# Shaping an antibody against a phosphopantetheine-binding protein

The surface covered by this antibody was a patch of helices and loops on a phosphopantetheine-binding protein from Streptomycetaceae. It offered a helical tyrosine with aliphatic neighbours, several acidic side chains, and small residues with accessible backbone. All structures and binding effects described here were computed, and none was measured.

Target sequence: MPEIPPTDAFSLERIRQDVADVLQIDPQELDDDELLVYQGMDSIRLMTLVQRWRDKGTEVTFVDLAGEATIKRWRDQLGTP

Starting antibody Fv: VH: QVQLQESGPGLVKPSETLSLTCTVSGFTGSRYRWHWVRQAPGKGLEWLGVINHRGFQFYNTPFTSRLTISVDTSKNQFSLKLSSVTAADTAVYYCARSDKTGLEHWGQGTLVTVSS VL: EIVLTQSPDFQSVTPKEKVTITCRASQSIGKGLHWYQQKPDQSPKLLIKHATTLESGIPSRFSGSGSGTDFTLTINSLEAEDAATYYCQQSLNLPYTFGQGTKLEIK

Numbering runs sequentially along each chain, without an antibody scheme. At the start, target Tyr38 lay among side chains from both antibody chains. The heavy chain also met target Asp31 and Glu34, the light chain met target Ser43 and Phe62, and both reached target Glu68.

## Round 1: heavy-chain F56R and light-chain G32L

Heavy-chain F56R with light-chain G32L was predicted to be helpful. In CDR-H2, the phenylalanine had rested against target Tyr38; the arginine lay against target Gln39, while heavy-chain Phe58 picked up contact with the tyrosine. In CDR-L1, leucine reached target Ala66 and Gly67, where glycine had made no lasting contact. Covering that loop may have helped, although neither mutation was tested alone. This variant became the current lead.

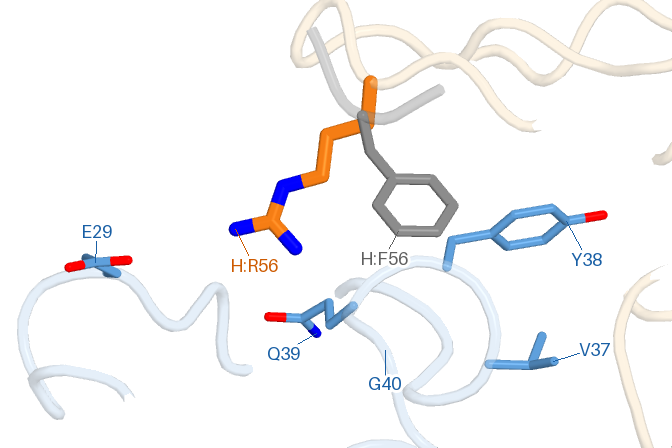
Heavy-chain F56R, with the old side chain gray, the new one orange, and target residues including Tyr38 and Gln39 blue. Only one of the repeated predictions is pictured each time, with dashes for its possible hydrogen bonds; the text goes by what most predictions agree on, which may be fewer bonds.

## Round 2: heavy-chain H53L and light-chain G30S

Adding heavy-chain H53L and light-chain G30S gave a design superior by the score. The CDR-H2 histidine had touched target Glu34, whereas leucine found no regular partner. The CDR-L1 glycine had only grazed target Phe62 and Val63, but serine hydrogen-bonded to the backbone of target Ala66. A small hydroxyl suits exposed backbone, which may have outweighed the lost contact. Both mutations were carried forward.

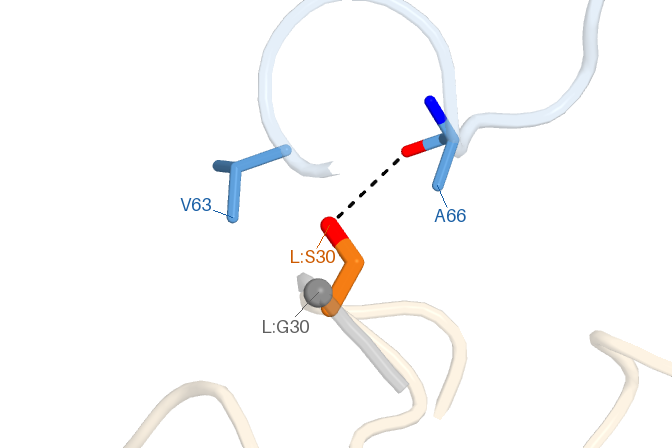
Light-chain G30S beside target Val63 and Ala66.

## Round 3: heavy-chain R33Y and light-chain N93I

Together, heavy-chain R33Y and light-chain N93I were predicted to be very harmful. In CDR-H1, tyrosine gave up arginine's salt bridge to target Glu34, though it packed there and bonded to the backbone of target Leu35. In CDR-L3, asparagine had touched target Asp42 and hydrogen-bonded to the backbone and side chain of target Ser43. Isoleucine, whose side chain cannot form such bonds, merely brushed that serine. Either polar loss could have mattered, and the current lead stood.

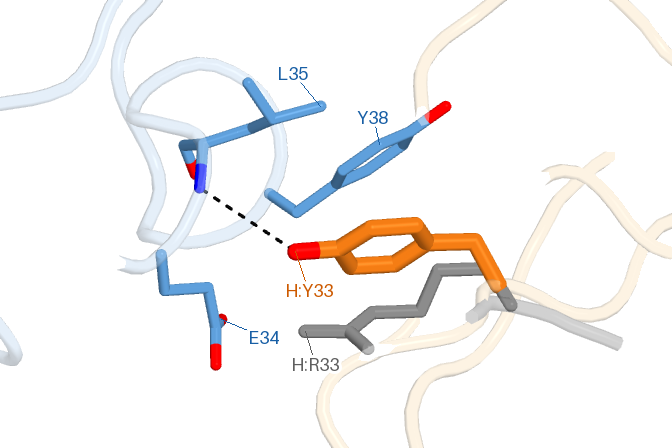
Heavy-chain R33Y with target Glu34, Leu35 and Tyr38.

## Round 4: heavy-chain R33Y and T101V

Paired with heavy-chain T101V, heavy-chain R33Y was predicted to be harmless, about level with the current lead. Tyrosine replaced the salt bridge to target Glu34 with a hydrogen bond. In CDR-H3, valine stayed against target Glu68 without threonine's hydrogen bonds, while heavy-chain Lys100 gained a possibly compensating salt bridge to it. Neither mutation was kept, but tolerance of the tyrosine here cast suspicion on light-chain N93I in round 3.

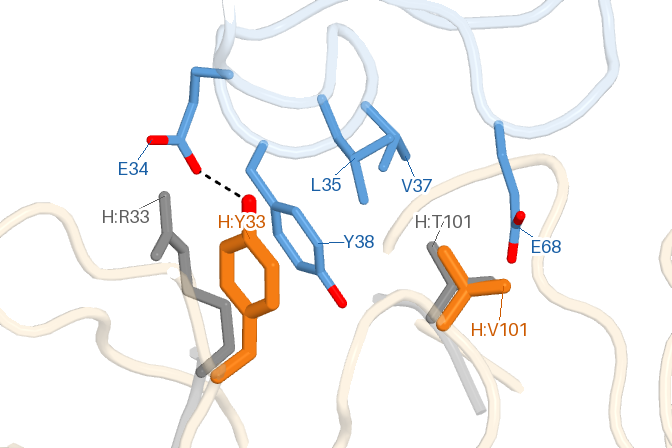
Heavy-chain T101V and R33Y among target Glu34, Leu35, Tyr38 and Glu68.

## Round 5: heavy-chain R33Y and R56L

The variant carrying heavy-chain R33Y and R56L was far inferior by the score. In the current lead, heavy-chain Arg33 formed a salt bridge with target Glu34, while heavy-chain Arg56 by then had no consistent partner. The variant could not be placed reliably, so contacts did not explain the result. Removing two positive charges facing an acidic surface was one possible cause. The pair was dropped.

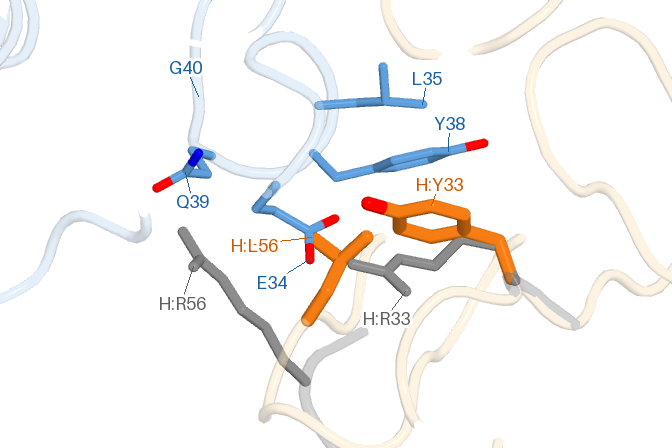
Heavy-chain R33Y and R56L laid onto the earlier design's pose, near target Glu34, Tyr38 and Gln39.

## Round 6: heavy-chain R56K and light-chain N93V

Heavy-chain R56K plus light-chain N93V was predicted to be severely harmful. No trustworthy pose emerged, leaving the new contacts unknown. Lysine preserved the positive charge, whereas valine lacked the amide that had engaged target Ser43. That made the light-chain mutation the likelier culprit, without isolating it. The current lead was unchanged.

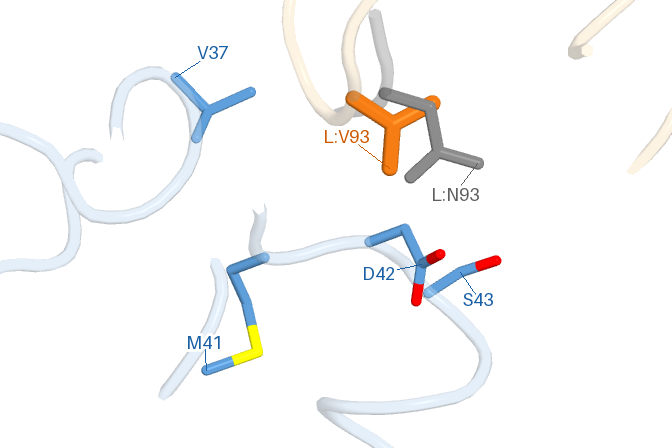
Light-chain N93V shown with target Met41, Asp42 and Ser43.

## Round 7: heavy-chain K100S and light-chain Y96M

With heavy-chain K100S and light-chain Y96M, the design was neither clearly superior nor inferior by the score. The CDR-H3 lysine had lain against target Leu35 and Glu68, close to the like-charged target Arg73. Serine removed that possible repulsion and hydrogen-bonded to the glutamate, although heavy-chain Thr101 lost its bonds there. In CDR-L3, methionine kept tyrosine's packing against target Tyr38 but not its hydrogen bond. Gains and losses perhaps cancelled, and neither mutation was retained.

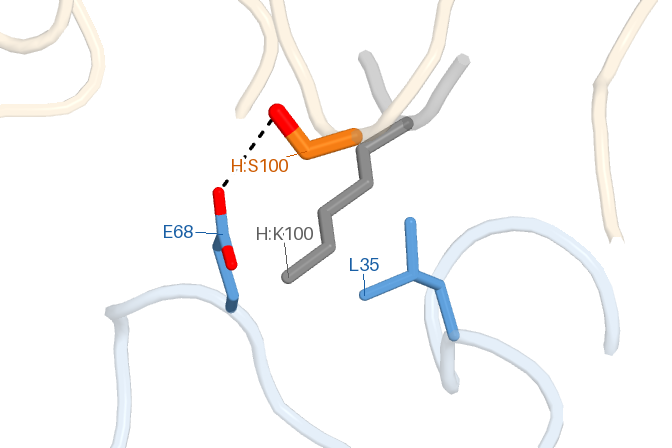
Heavy-chain K100S next to target Leu35 and Glu68.

## Round 8: heavy-chain R33N and G102A

The combination of heavy-chain R33N and G102A was predicted to be helpful. Asparagine kept contact with target Tyr38 but surrendered the salt bridge to target Glu34. The CDR-H3 alanine, like glycine, only skimmed target Glu68.

The gains appeared nearby: heavy-chain Asn52 bonded to target Glu34, and heavy-chain Arg56 settled against target Tyr38 and bonded to target Gln39. A shorter CDR-H1 side chain may have made room for these neighbours, though the alanine could also have contributed. Both mutations joined the current lead.

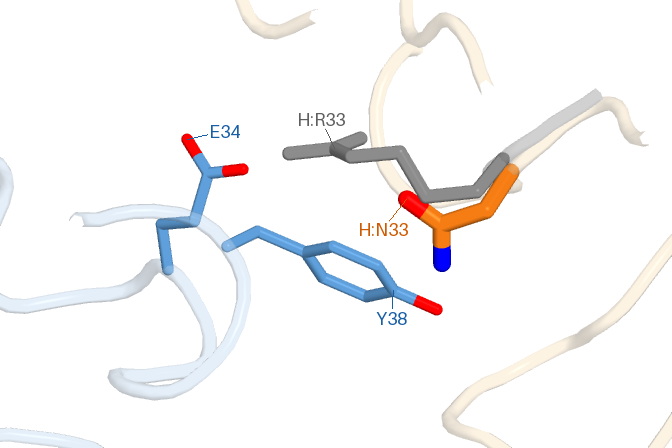
Heavy-chain R33N beside target Glu34 and Tyr38.

## Round 9: heavy-chain R56L and light-chain Y96H

Heavy-chain R56L and light-chain Y96H left the design far inferior by the score. The arginine had linked target Gln39, the backbone of target Glu29 and, through a salt bridge, target Glu34. Leucine offered only nonpolar contact with target Val37 and Tyr38, and the pose shifted. Histidine preserved the light-chain hydrogen bond to target Tyr38 but lost the packing. Dismantling the arginine's polar network plausibly cost more. Both mutations were discarded.

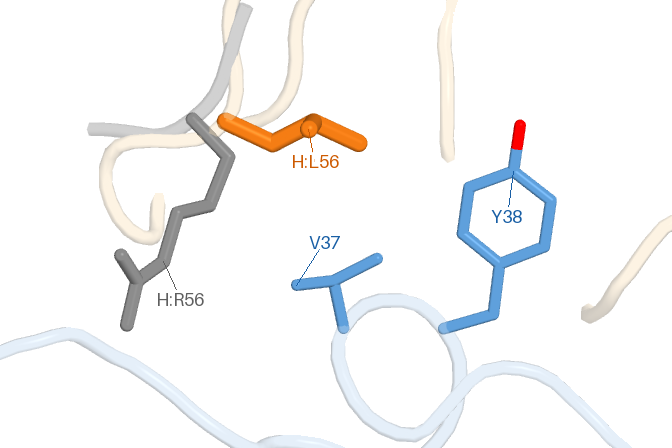
Heavy-chain R56L near target Val37 and Tyr38, with the old binder laid onto the new pose.

## Round 10: heavy-chain V50A and light-chain L32F

Introducing heavy-chain V50A with light-chain L32F was predicted to be harmful. The CDR-H2 valine had supported target Tyr38, but alanine fell short, and heavy-chain Arg56 also left that residue. Phenylalanine spread over target Ala66, Gly67 and Glu68, where leucine had touched only the glycine. Wider coverage apparently did not offset a looser fit around the tyrosine, or was itself too bulky. The current lead stayed.

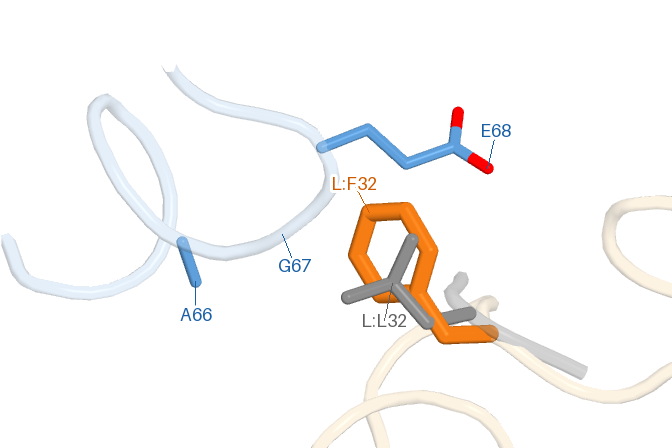
Light-chain L32F against target Ala66, Gly67 and Glu68.

## Round 11: heavy-chain K100R and light-chain L92E

By the score, heavy-chain K100R with light-chain L92E was inferior. Arginine gained a salt bridge to target Glu68, but the lysine's backbone bond to target Tyr38 disappeared. In CDR-L3, leucine had covered target Ser43 and Phe62; glutamate instead bonded to the backbone of target Gly67. Putting a charge at a partly hydrophobic site may have cost more than the new bonds returned. Neither mutation was adopted.

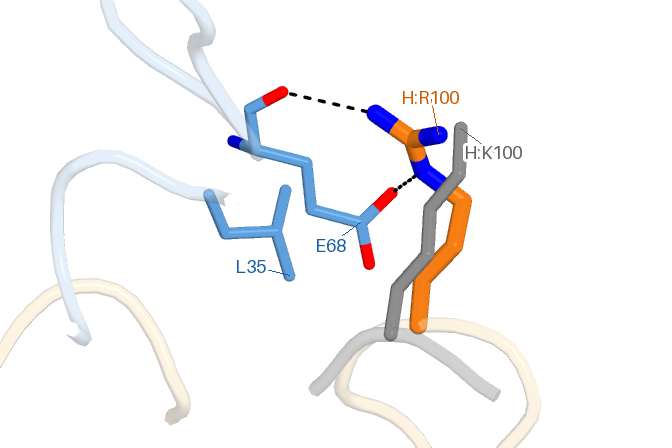
Heavy-chain K100R with target Leu35 and Glu68.

## Round 12: light-chain L32D and N93H

Light-chain L32D and N93H were jointly predicted to be very harmful. Aspartate exchanged leucine's packing at target Gly67 for a backbone hydrogen bond, bringing negative charge near target Glu68. Histidine kept asparagine's bond to the backbone of target Ser43 but missed the hydroxyl. Heavy-chain Arg56 also lost hold of target Tyr38 and Gln39. Repulsion and poorer polar matching were both plausible, and the pair was rejected.

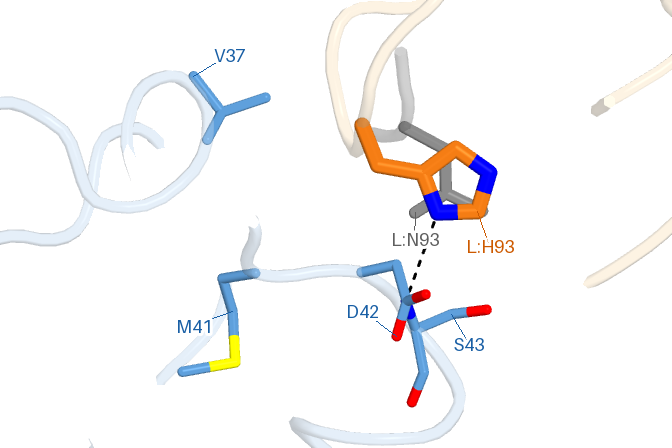
Light-chain N93H beside target Asp42 and Ser43.

## Round 13: heavy-chain N33Y and light-chain N93V

The design with heavy-chain N33Y and light-chain N93V was inferior by the score. Tyrosine extended contact from target Tyr38 to target Leu35 and Glu34, hydrogen-bonding to the latter. Valine touched target Asp42 and Ser43 without asparagine's hydrogen bonds, and heavy-chain Arg56 lost its bond to target Gln39. The added packing seemed a poor exchange for these polar links, and the current lead remained.

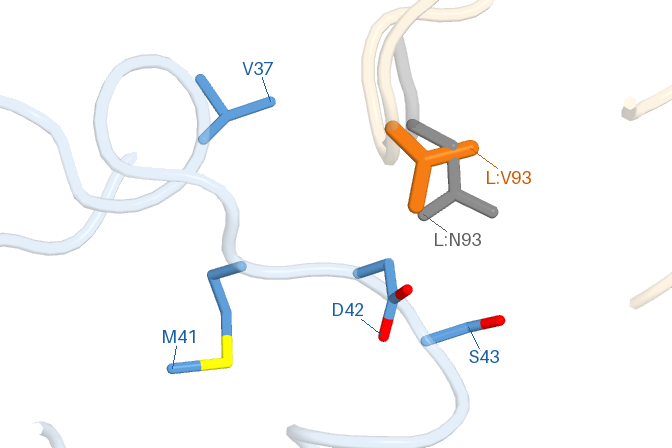
Light-chain N93V among target Val37, Met41, Asp42 and Ser43.

## Round 14: light-chain S30Y and L92W

Light-chain S30Y alongside L92W was predicted to be strongly harmful. Serine had by then only brushed target Val63 and Ala66, whereas tyrosine lay on target Ala66 and Gly67. Tryptophan kept leucine's partners and also reached target Ala66. The contacts did not readily explain so large a decline, although heavy-chain Arg56 left target Tyr38 and the two rings may have crowded one loop. Both mutations were set aside.

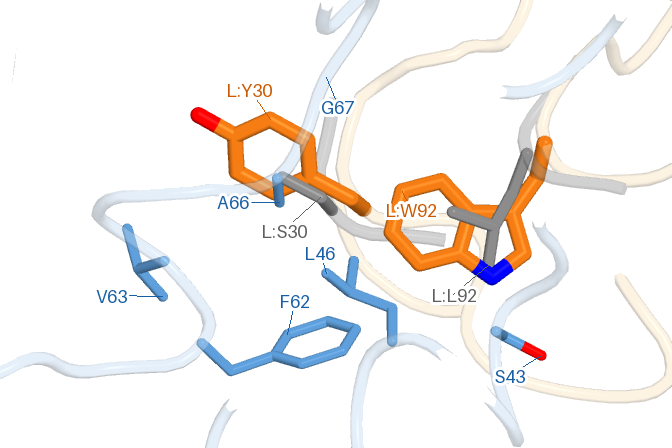
Light-chain L92W and S30Y near target Ser43, Phe62, Ala66 and Gly67.

## Round 15: heavy-chain T101H and light-chain Y96V

Heavy-chain T101H combined with light-chain Y96V was inferior by the score. Threonine had hydrogen-bonded to target Glu68; histidine turned to target Leu35 and the backbone of target Gly67, and light-chain His50 also lost its bond to the glutamate. Valine retained neither the tyrosine's packing nor its hydrogen bond at target Tyr38. Unlike methionine in round 7, it was probably too short. Neither mutation was kept.

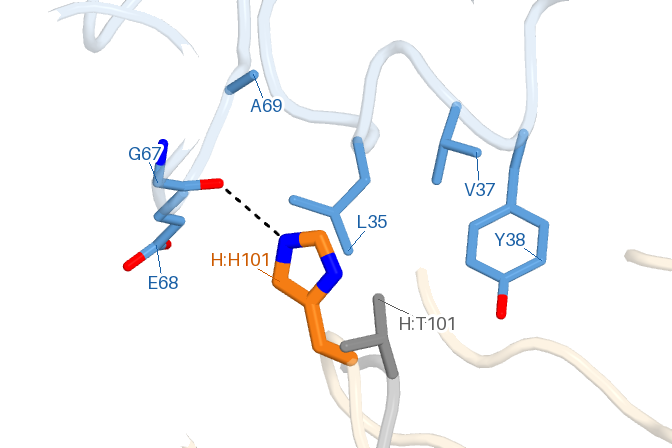
Heavy-chain T101H with target Leu35, Gly67 and Glu68.

## The resulting design

The best design overall came from round 8 and was far superior to the start by the score, with a confidently predicted interface. It carried heavy-chain R33N, H53L, F56R and G102A, plus light-chain G30S and G32L.

Final antibody Fv: VH: QVQLQESGPGLVKPSETLSLTCTVSGFTGSRYNWHWVRQAPGKGLEWLGVINLRGRQFYNTPFTSRLTISVDTSKNQFSLKLSSVTAADTAVYYCARSDKTALEHWGQGTLVTVSS VL: EIVLTQSPDFQSVTPKEKVTITCRASQSISKLLHWYQQKPDQSPKLLIKHATTLESGIPSRFSGSGSGTDFTLTINSLEAEDAATYYCQQSLNLPYTFGQGTKLEIK

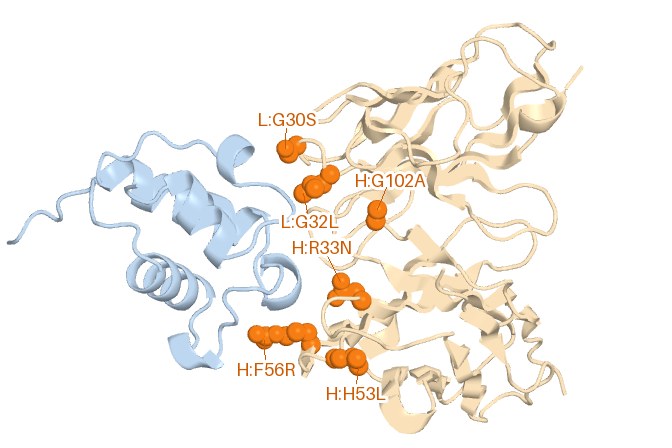
The whole final complex, with the target pale blue, the binder pale orange, and side chains that differ from the start as orange spheres.

## What the predictions favored

Because mutations came in pairs, preferences at single positions remained inferences. The predictions favored enclosing target Tyr38 with heavy-chain Asn33, Val50 and Arg56 and light-chain Leu94 and Tyr96. Toward target Glu34 and Gln39, they favored arginine at heavy-chain 56, accompanied by compact polar residues at heavy-chain 33 and 52.

At target Ser43 they favored the amide of light-chain Asn93, since every variant replacing it fared worse. Leucines suited light-chain 32 and 92, over target Gly67 and Phe62, with a small serine at light-chain 30. Target Glu68 was served by hydrogen-bond donors, heavy-chain Thr101 and light-chain His50, and losing the threonine's bonds was tolerated when heavy-chain position 100 supplied a replacement.

The predictions disfavored acidic or bulky aromatic replacements for those two leucines, leucine at heavy-chain 56, and side chains at heavy-chain 50 or light-chain 96 too short to reach target Tyr38.